# Side-chain recognition in a nanobody designed against YoeB

Target, the putative mRNA interferase YoeB: MKVIFSEKAWKEYTLFQNNNDLRQLKKINKLITEIQRNGFSKGEGNPEPLKYQYSGCWSRRIDLENRLIYKLDDNQNLLILRCKGHYEEK

Starting nanobody, numbered sequentially along the chain: QLQLVESGGGLVQAGGSLRLSCTASGSTFLMGWFRQGPGKEREFVARITVNLGFTYYVDSVKGRFTISRDNAKNTLYLQMNSLKSEDTAVYYCAAVPLDTDDARWHWGKGTRVTVSS

Computed backbone of the complex, before any changes:
Amino acid sequence: MKVIFSEKAWKEYTLFQNNNDLRQLKKINKLITEIQRNGFSKGEGNPEPLKYQYSGCWSRRIDLENRLIYKLDDNQNLLILRCKGHYEEK
Amino acid sequence: QLQLVESGGGLVQAGGSLRLSCTASGSTFLMGWFRQGPGKEREFVARITVNLGFTYYVDSVKGRFTISRDNAKNTLYLQMNSLKSEDTAVYYCAAVPLDTDDARWHWGKGTRVTVSS
């Protein structure tokens, strides 16, 4: 399963890199590895399906302040939409 | 315990090439190379995320050095081209473990690279 970062998710990931936030980077990489191995609904970070503007997406907890937002794209790739901050479903 | 073993250092003339290798004894999320020149502090050279393959380089080596991994061999490489005397250093393989709470760099013993003019 190929992993693709949206432009926004890549900017967020790069902020963690530039600040040398190894804990967040490690958790993001671990969660992505688990999604690839075990699918969208199983593993660390309390995976849950999202509603409203994020319908079709899933969330996992990176830490208290940050969530990983992801979905399956049309080509069966893992698309990472967000990896920094806490979303609001509207 | 994460163990890192480097190899491939040696003496090379300026403009030449050398490939460093490193094997890791455990799961890692991030691997990289640091170097320490004579009388200098250890400096970052390059890193790669193990699963995702995202690379990042210090500016002084961009276009000359390439970091990569062979997943089948669990081996990290640094291809060093167009070597300069300023690249003379002890090169350290480094990694951050995946499957523990530890989010710090772990270091190998280093391999010496000498670039003669």

All structures and outcomes here reflect how a prediction model saw the interface, and none was measured in a laboratory.

## 1. Phe54 to Ile and Ala103 to Met

Changing the nanobody's Phe54 to Ile and Ala103 to Met produced a large predicted gain. Ile54 occupied the same aromatic patch as Phe had, formed by target Phe5, Trp10 and Tyr13. Met103 kept alanine's contacts with target Leu22 and Arg23, and its longer chain also reached Lys26.

Elsewhere, binder Tyr56 engaged target Gln17 and Asn18, Leu52 traded target Val3 for Asn29, and Asn51 lost its hydrogen bonds. Better hydrophobic fit may explain the gain, though neither edit was tested alone. This mutant became the parent.

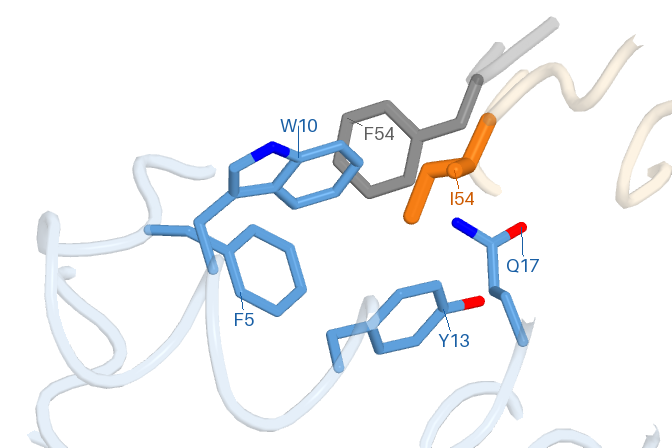
Phe54 to Ile, with the old side chain gray, the new one orange, and target Phe5, Trp10, Tyr13 and Gln17 blue. These views use one predicted model apiece and draw its polar contacts as dashes; only those that persist from model to model count as bonds in the text.

## 2. Tyr56 to Arg

The Tyr56 to Arg mutant underperformed the parent in silico and was dropped. Like tyrosine, arginine lay against target Gln17 and hydrogen-bonded to Asn18. It added a bond to the Gln17 backbone, but binder Arg47 lost its own bond there. These similar contacts do not readily explain the loss.

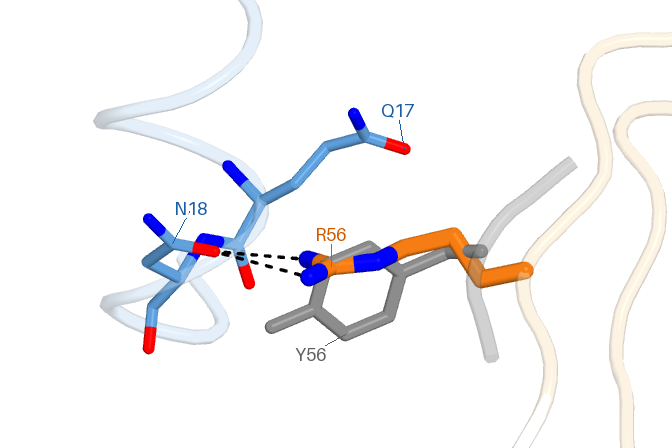
Tyr56 to Arg, beside target Gln17 and Asn18.

## 3. Leu52 to Glu

With Leu52 to Glu, the modelled interaction became much weaker. Leucine had rested against target Asn29 and Ile32, whereas the mutant could not be placed reliably. Burying a charge beside the nonpolar Ile32 was probably costly, and Leu52 stayed.

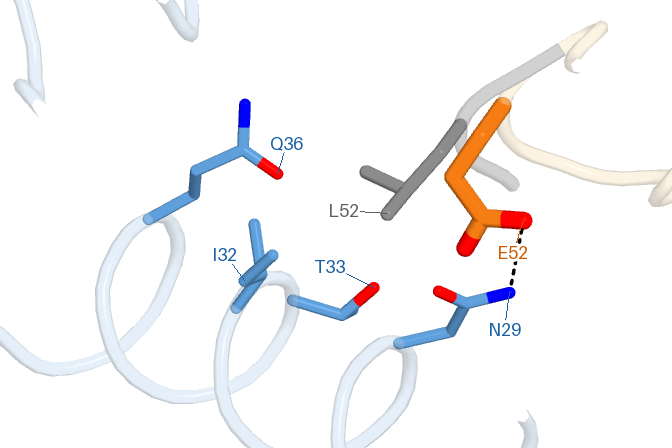
Leu52 to Glu, with target Asn29, Ile32, Thr33 and Gln36.

## 4. Asn51 to Tyr and Thr100 to Val

Together, Asn51 to Tyr and Thr100 to Val made binding less likely, by the model. Asn51 had only grazed the target, while the tyrosine met target Phe5, Tyr13, Asn29 and Ile32. Val100 preserved a backbone hydrogen bond to target Lys26. However, the nanobody shifted, and its Arg47 lost bonds to target Gln17 and Asn20. Accommodating the ring may have cost more than it returned. Neither edit was kept.

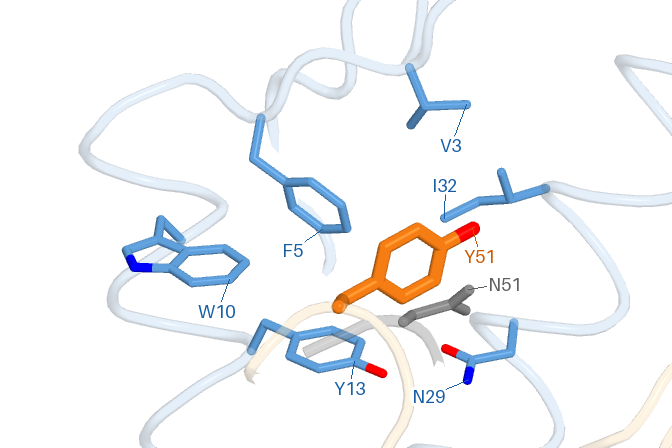
Asn51 to Tyr, with the old binder laid onto the new pose, near target Phe5, Tyr13, Asn29 and Ile32.

## 5. Asn51 to Thr and Tyr56 to His

Pairing Asn51 to Thr with Tyr56 to His brought a large predicted loss, so the parent stood. Asn51 had been marginal to the interface, while Tyr56 had engaged target Gln17 and Asn18. No dependable complex emerged to show which edit was responsible.

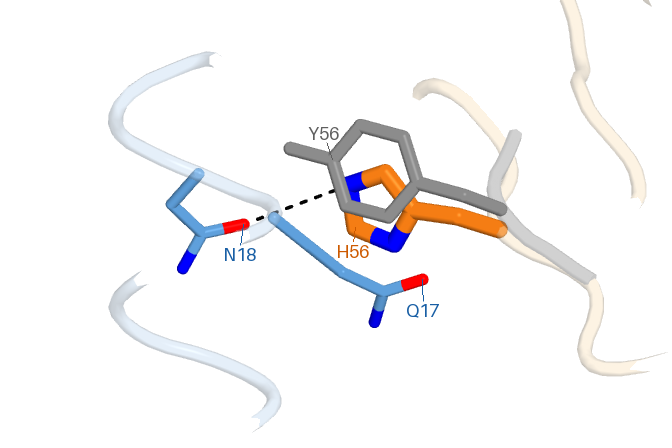
Tyr56 to His, next to target Gln17 and Asn18.

## 6. Arg47 to Tyr and Tyr56 to His

The mutant combining Arg47 to Tyr and Tyr56 to His outperformed the parent in silico and replaced it. Arg47 had hydrogen-bonded to target Asn20 and the Gln17 backbone; Tyr47 merely brushed Gln17 and Leu25. His56 stayed against target Gln17 without bonding to Asn18, and the backbone of binder Thr55 gained a bond to Gln17.

The surrendered bonds may have been worth little, as is common where water competes for them. Histidine's acceptance here also cast suspicion on Thr51 in mutant 5, although His56 might depend on Tyr47.

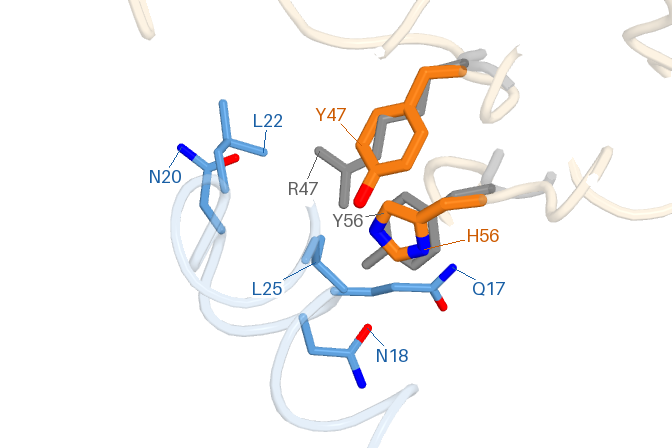
Arg47 to Tyr and Tyr56 to His, with target Gln17, Asn18, Asn20, Leu22 and Leu25.

## 7. Val96 to Leu and Leu98 to Phe

After Val96 to Leu and Leu98 to Phe, the model judged binding far less likely. Val96 had lightly touched target Leu22, and the Leu98 backbone had bonded to target Lys26. The mutant had no trustworthy placement and was set aside. Extra bulk at either position may have disturbed the binder's loop.

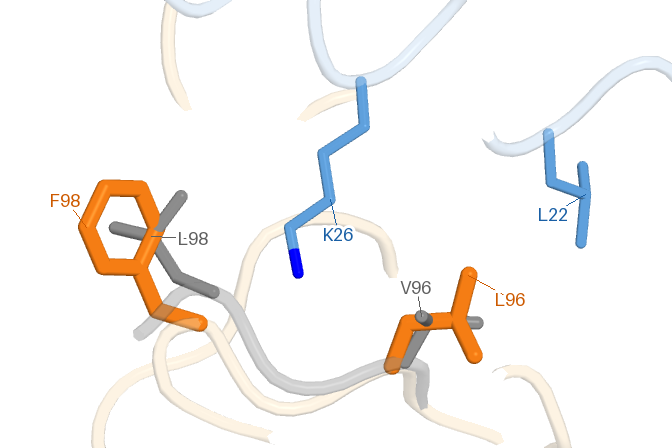
Val96 to Leu and Leu98 to Phe, laid onto the parent's pose near target Leu22 and Lys26.

## 8. Leu52 to Asn

The edit Leu52 to Asn sharply weakened the modelled interaction and was rejected. Leucine's packing against target Asn29 and Ile32 gave way to an uncertain pose. Asparagine is neutral and close to leucine in size, so this result and mutant 3 together suggested a need for nonpolar surface, beyond simply avoiding charge.

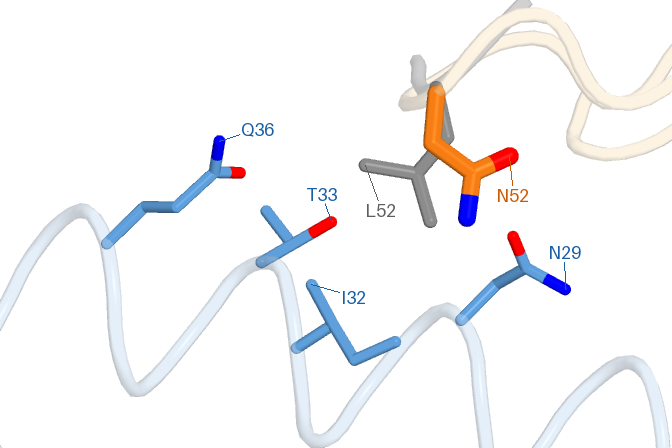
Leu52 to Asn, laid onto the parent's pose beside target Asn29, Ile32, Thr33 and Gln36.

## 9. Phe29 to Trp

Phe29 to Trp made the nanobody more likely to bind, by the model. Both rings lay against target Leu25 and Lys26, but tryptophan reached Leu22 in place of Asn29. The broader indole plausibly covered this nonpolar stretch of helix better, outweighing a lost backbone bond from binder Pro97 to target Lys26. Trp29 was carried forward.

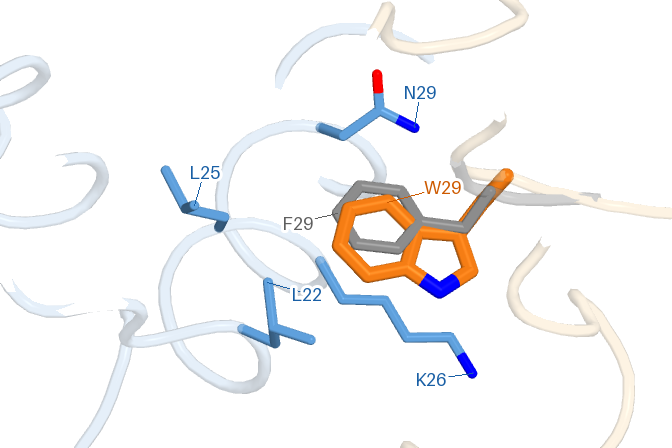
Phe29 to Trp, with target Leu22, Leu25, Lys26 and Asn29.

## 10. Tyr47 to Phe and Thr49 to Ser

Carrying Tyr47 to Phe and Thr49 to Ser, this mutant greatly underperformed in silico and was discarded. Tyr47 had skimmed target Gln17 and Leu25, and Thr49 target Tyr13 and Asn29. Such faint contacts do not explain why removing a hydroxyl and a methyl group left no reliable pose.

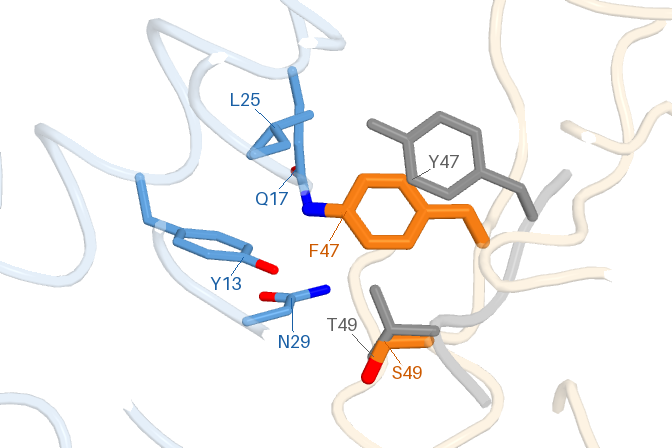
Tyr47 to Phe and Thr49 to Ser, with target Tyr13, Gln17, Leu25 and Asn29.

## 11. Leu52 to Asn and His56 to Tyr

Leu52 to Asn with His56 to Tyr gave a steep predicted loss, leaving the parent unchanged. Leu52 had contacted target Asn29 and Ile32, and His56 had hydrogen-bonded to target Gln17, but the mutant's placement was uncertain. Asn52 alone had been comparably damaging in mutant 8, making it the likelier cause.

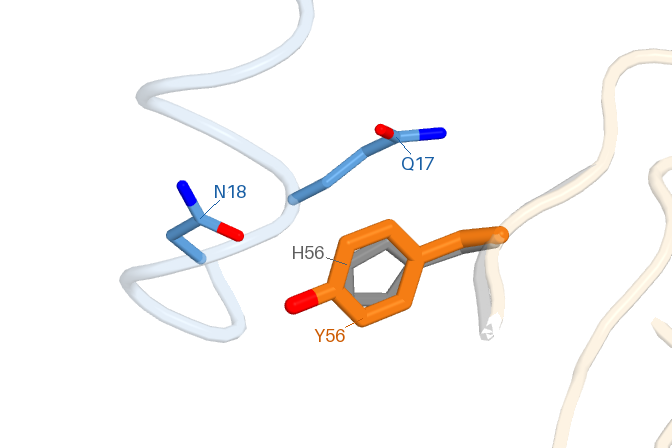
His56 to Tyr, laid onto the parent's pose beside target Gln17 and Asn18.

## 12. His56 to Asn and Thr100 to Gln

Following His56 to Asn and Thr100 to Gln, the modelled interaction grew weaker. Asn56 still touched target Gln17 but lacked histidine's hydrogen bond. Gln100 lost the backbone bond to target Lys26, although binder Asp99 formed one instead. Either change could have contributed, and neither was retained.

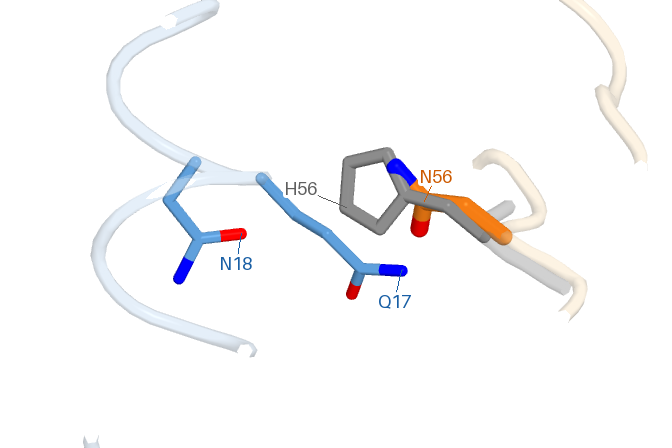
His56 to Asn, with target Gln17 and Asn18.

## 13. Trp29 to Pro and Leu98 to Phe

The edits Trp29 to Pro and Leu98 to Phe left binding much less likely, by the model, and were dropped. Trp29 had covered target Leu22, Leu25 and Lys26, and the Leu98 backbone had bonded to that lysine; the mutant yielded no credible complex. Proline probably could not replace the indole's surface, but Phe98, also present in mutant 7, may have contributed.

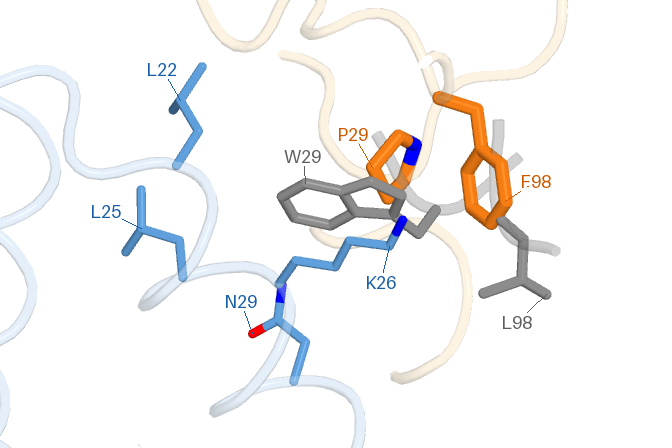
Trp29 to Pro and Leu98 to Phe, with target Leu22, Leu25, Lys26 and Asn29.

## 14. Pro97 to Tyr

On its own, Pro97 to Tyr caused a large predicted loss. Proline had scarcely met target Lys26, yet the model could not position the mutant with confidence. The rigid ring may have shaped the loop for its neighbours' backbone bonds. Pro97 remained.

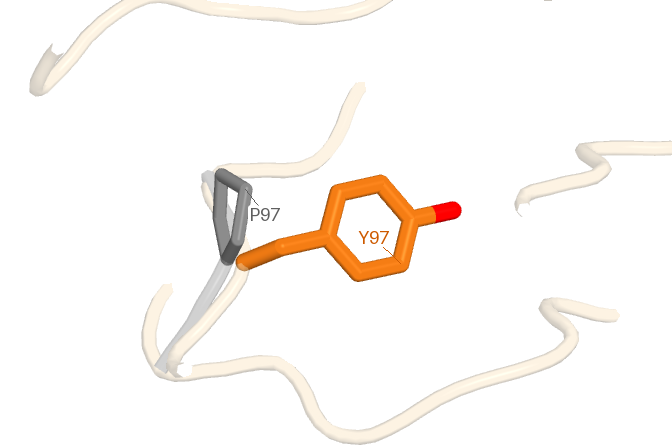
Pro97 to Tyr, laid onto the parent's pose, with no target residue near enough to draw.

## 15. Asn51 to Asp and Leu52 to Asp

With Asn51 to Asp and Leu52 to Asp, the mutant fell far below the parent in silico and was rejected. Asn51 had hydrogen-bonded to target Thr33, with Leu52 against target Asn29 and Ile32. The aspartate pair gave no dependable pose, consistent with a need for nonpolar character at position 52, although Asp51's share was unknown.

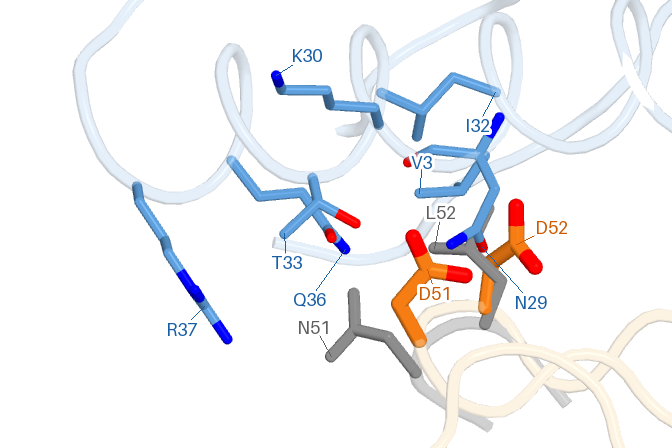
Asn51 to Asp and Leu52 to Asp, laid onto the parent's pose near target Asn29, Ile32, Thr33 and Gln36.

## 16. Leu30 to Pro

Leu30 to Pro made the modelled interaction far weaker and was not adopted. Leucine had only brushed target Leu22, so lost packing hardly accounted for the mutant's uncertain placement. Proline may instead have distorted the backbone beside binder Trp29.

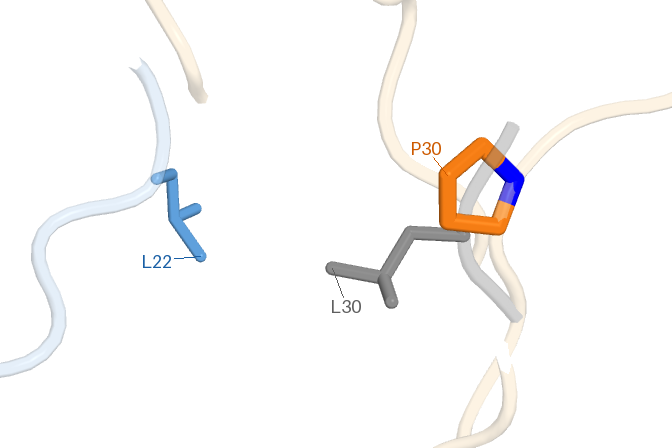
Leu30 to Pro, laid onto the parent's pose near target Leu22.

## What the predictions favor for YoeB

The best design was mutant 9, which far outperformed the start in silico. It carried Phe29 to Trp, Arg47 to Tyr, Phe54 to Ile, Tyr56 to His and Ala103 to Met.

Final sequence: QLQLVESGGGLVQAGGSLRLSCTASGSTWLMGWFRQGPGKEREFVAYITVNLGITHYVDSVKGRFTISRDNAKNTLYLQMNSLKSEDTAVYYCAAVPLDTDDMRWHWGKGTRVTVSS

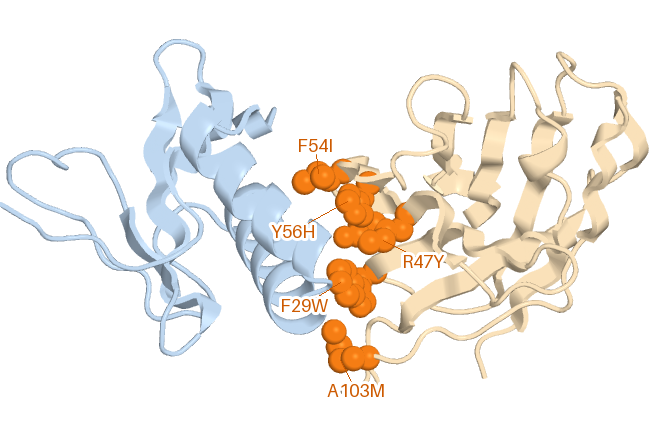
The final complex, with the target pale blue, the binder pale orange and side chains that differ from the start as orange spheres.

The predictions favor nonpolar side chains against the target's helices: a broad aromatic at binder position 29 for Leu22, Leu25 and Lys26, and leucine at 52 for Asn29 and Ile32. Binder Ile54 on the aromatic patch and Met103 along target Leu22, Arg23 and Lys26 were favored as a pair, as were Tyr47 and His56.

Hydrogen bonds complete the modelled interface, running from binder Asn51 to target Thr33, from His56 and the Thr55 backbone to target Gln17, and from the backbone at 98 and 100 to target Lys26.

The clearest things to avoid are polar or charged residues at binder position 52, arginine at 56, proline at 30 and tyrosine at 97. Paired edits also urge caution about trimming 47 and 49 or enlarging 96 and 98, since side chains that hardly touch the target may still support those that do.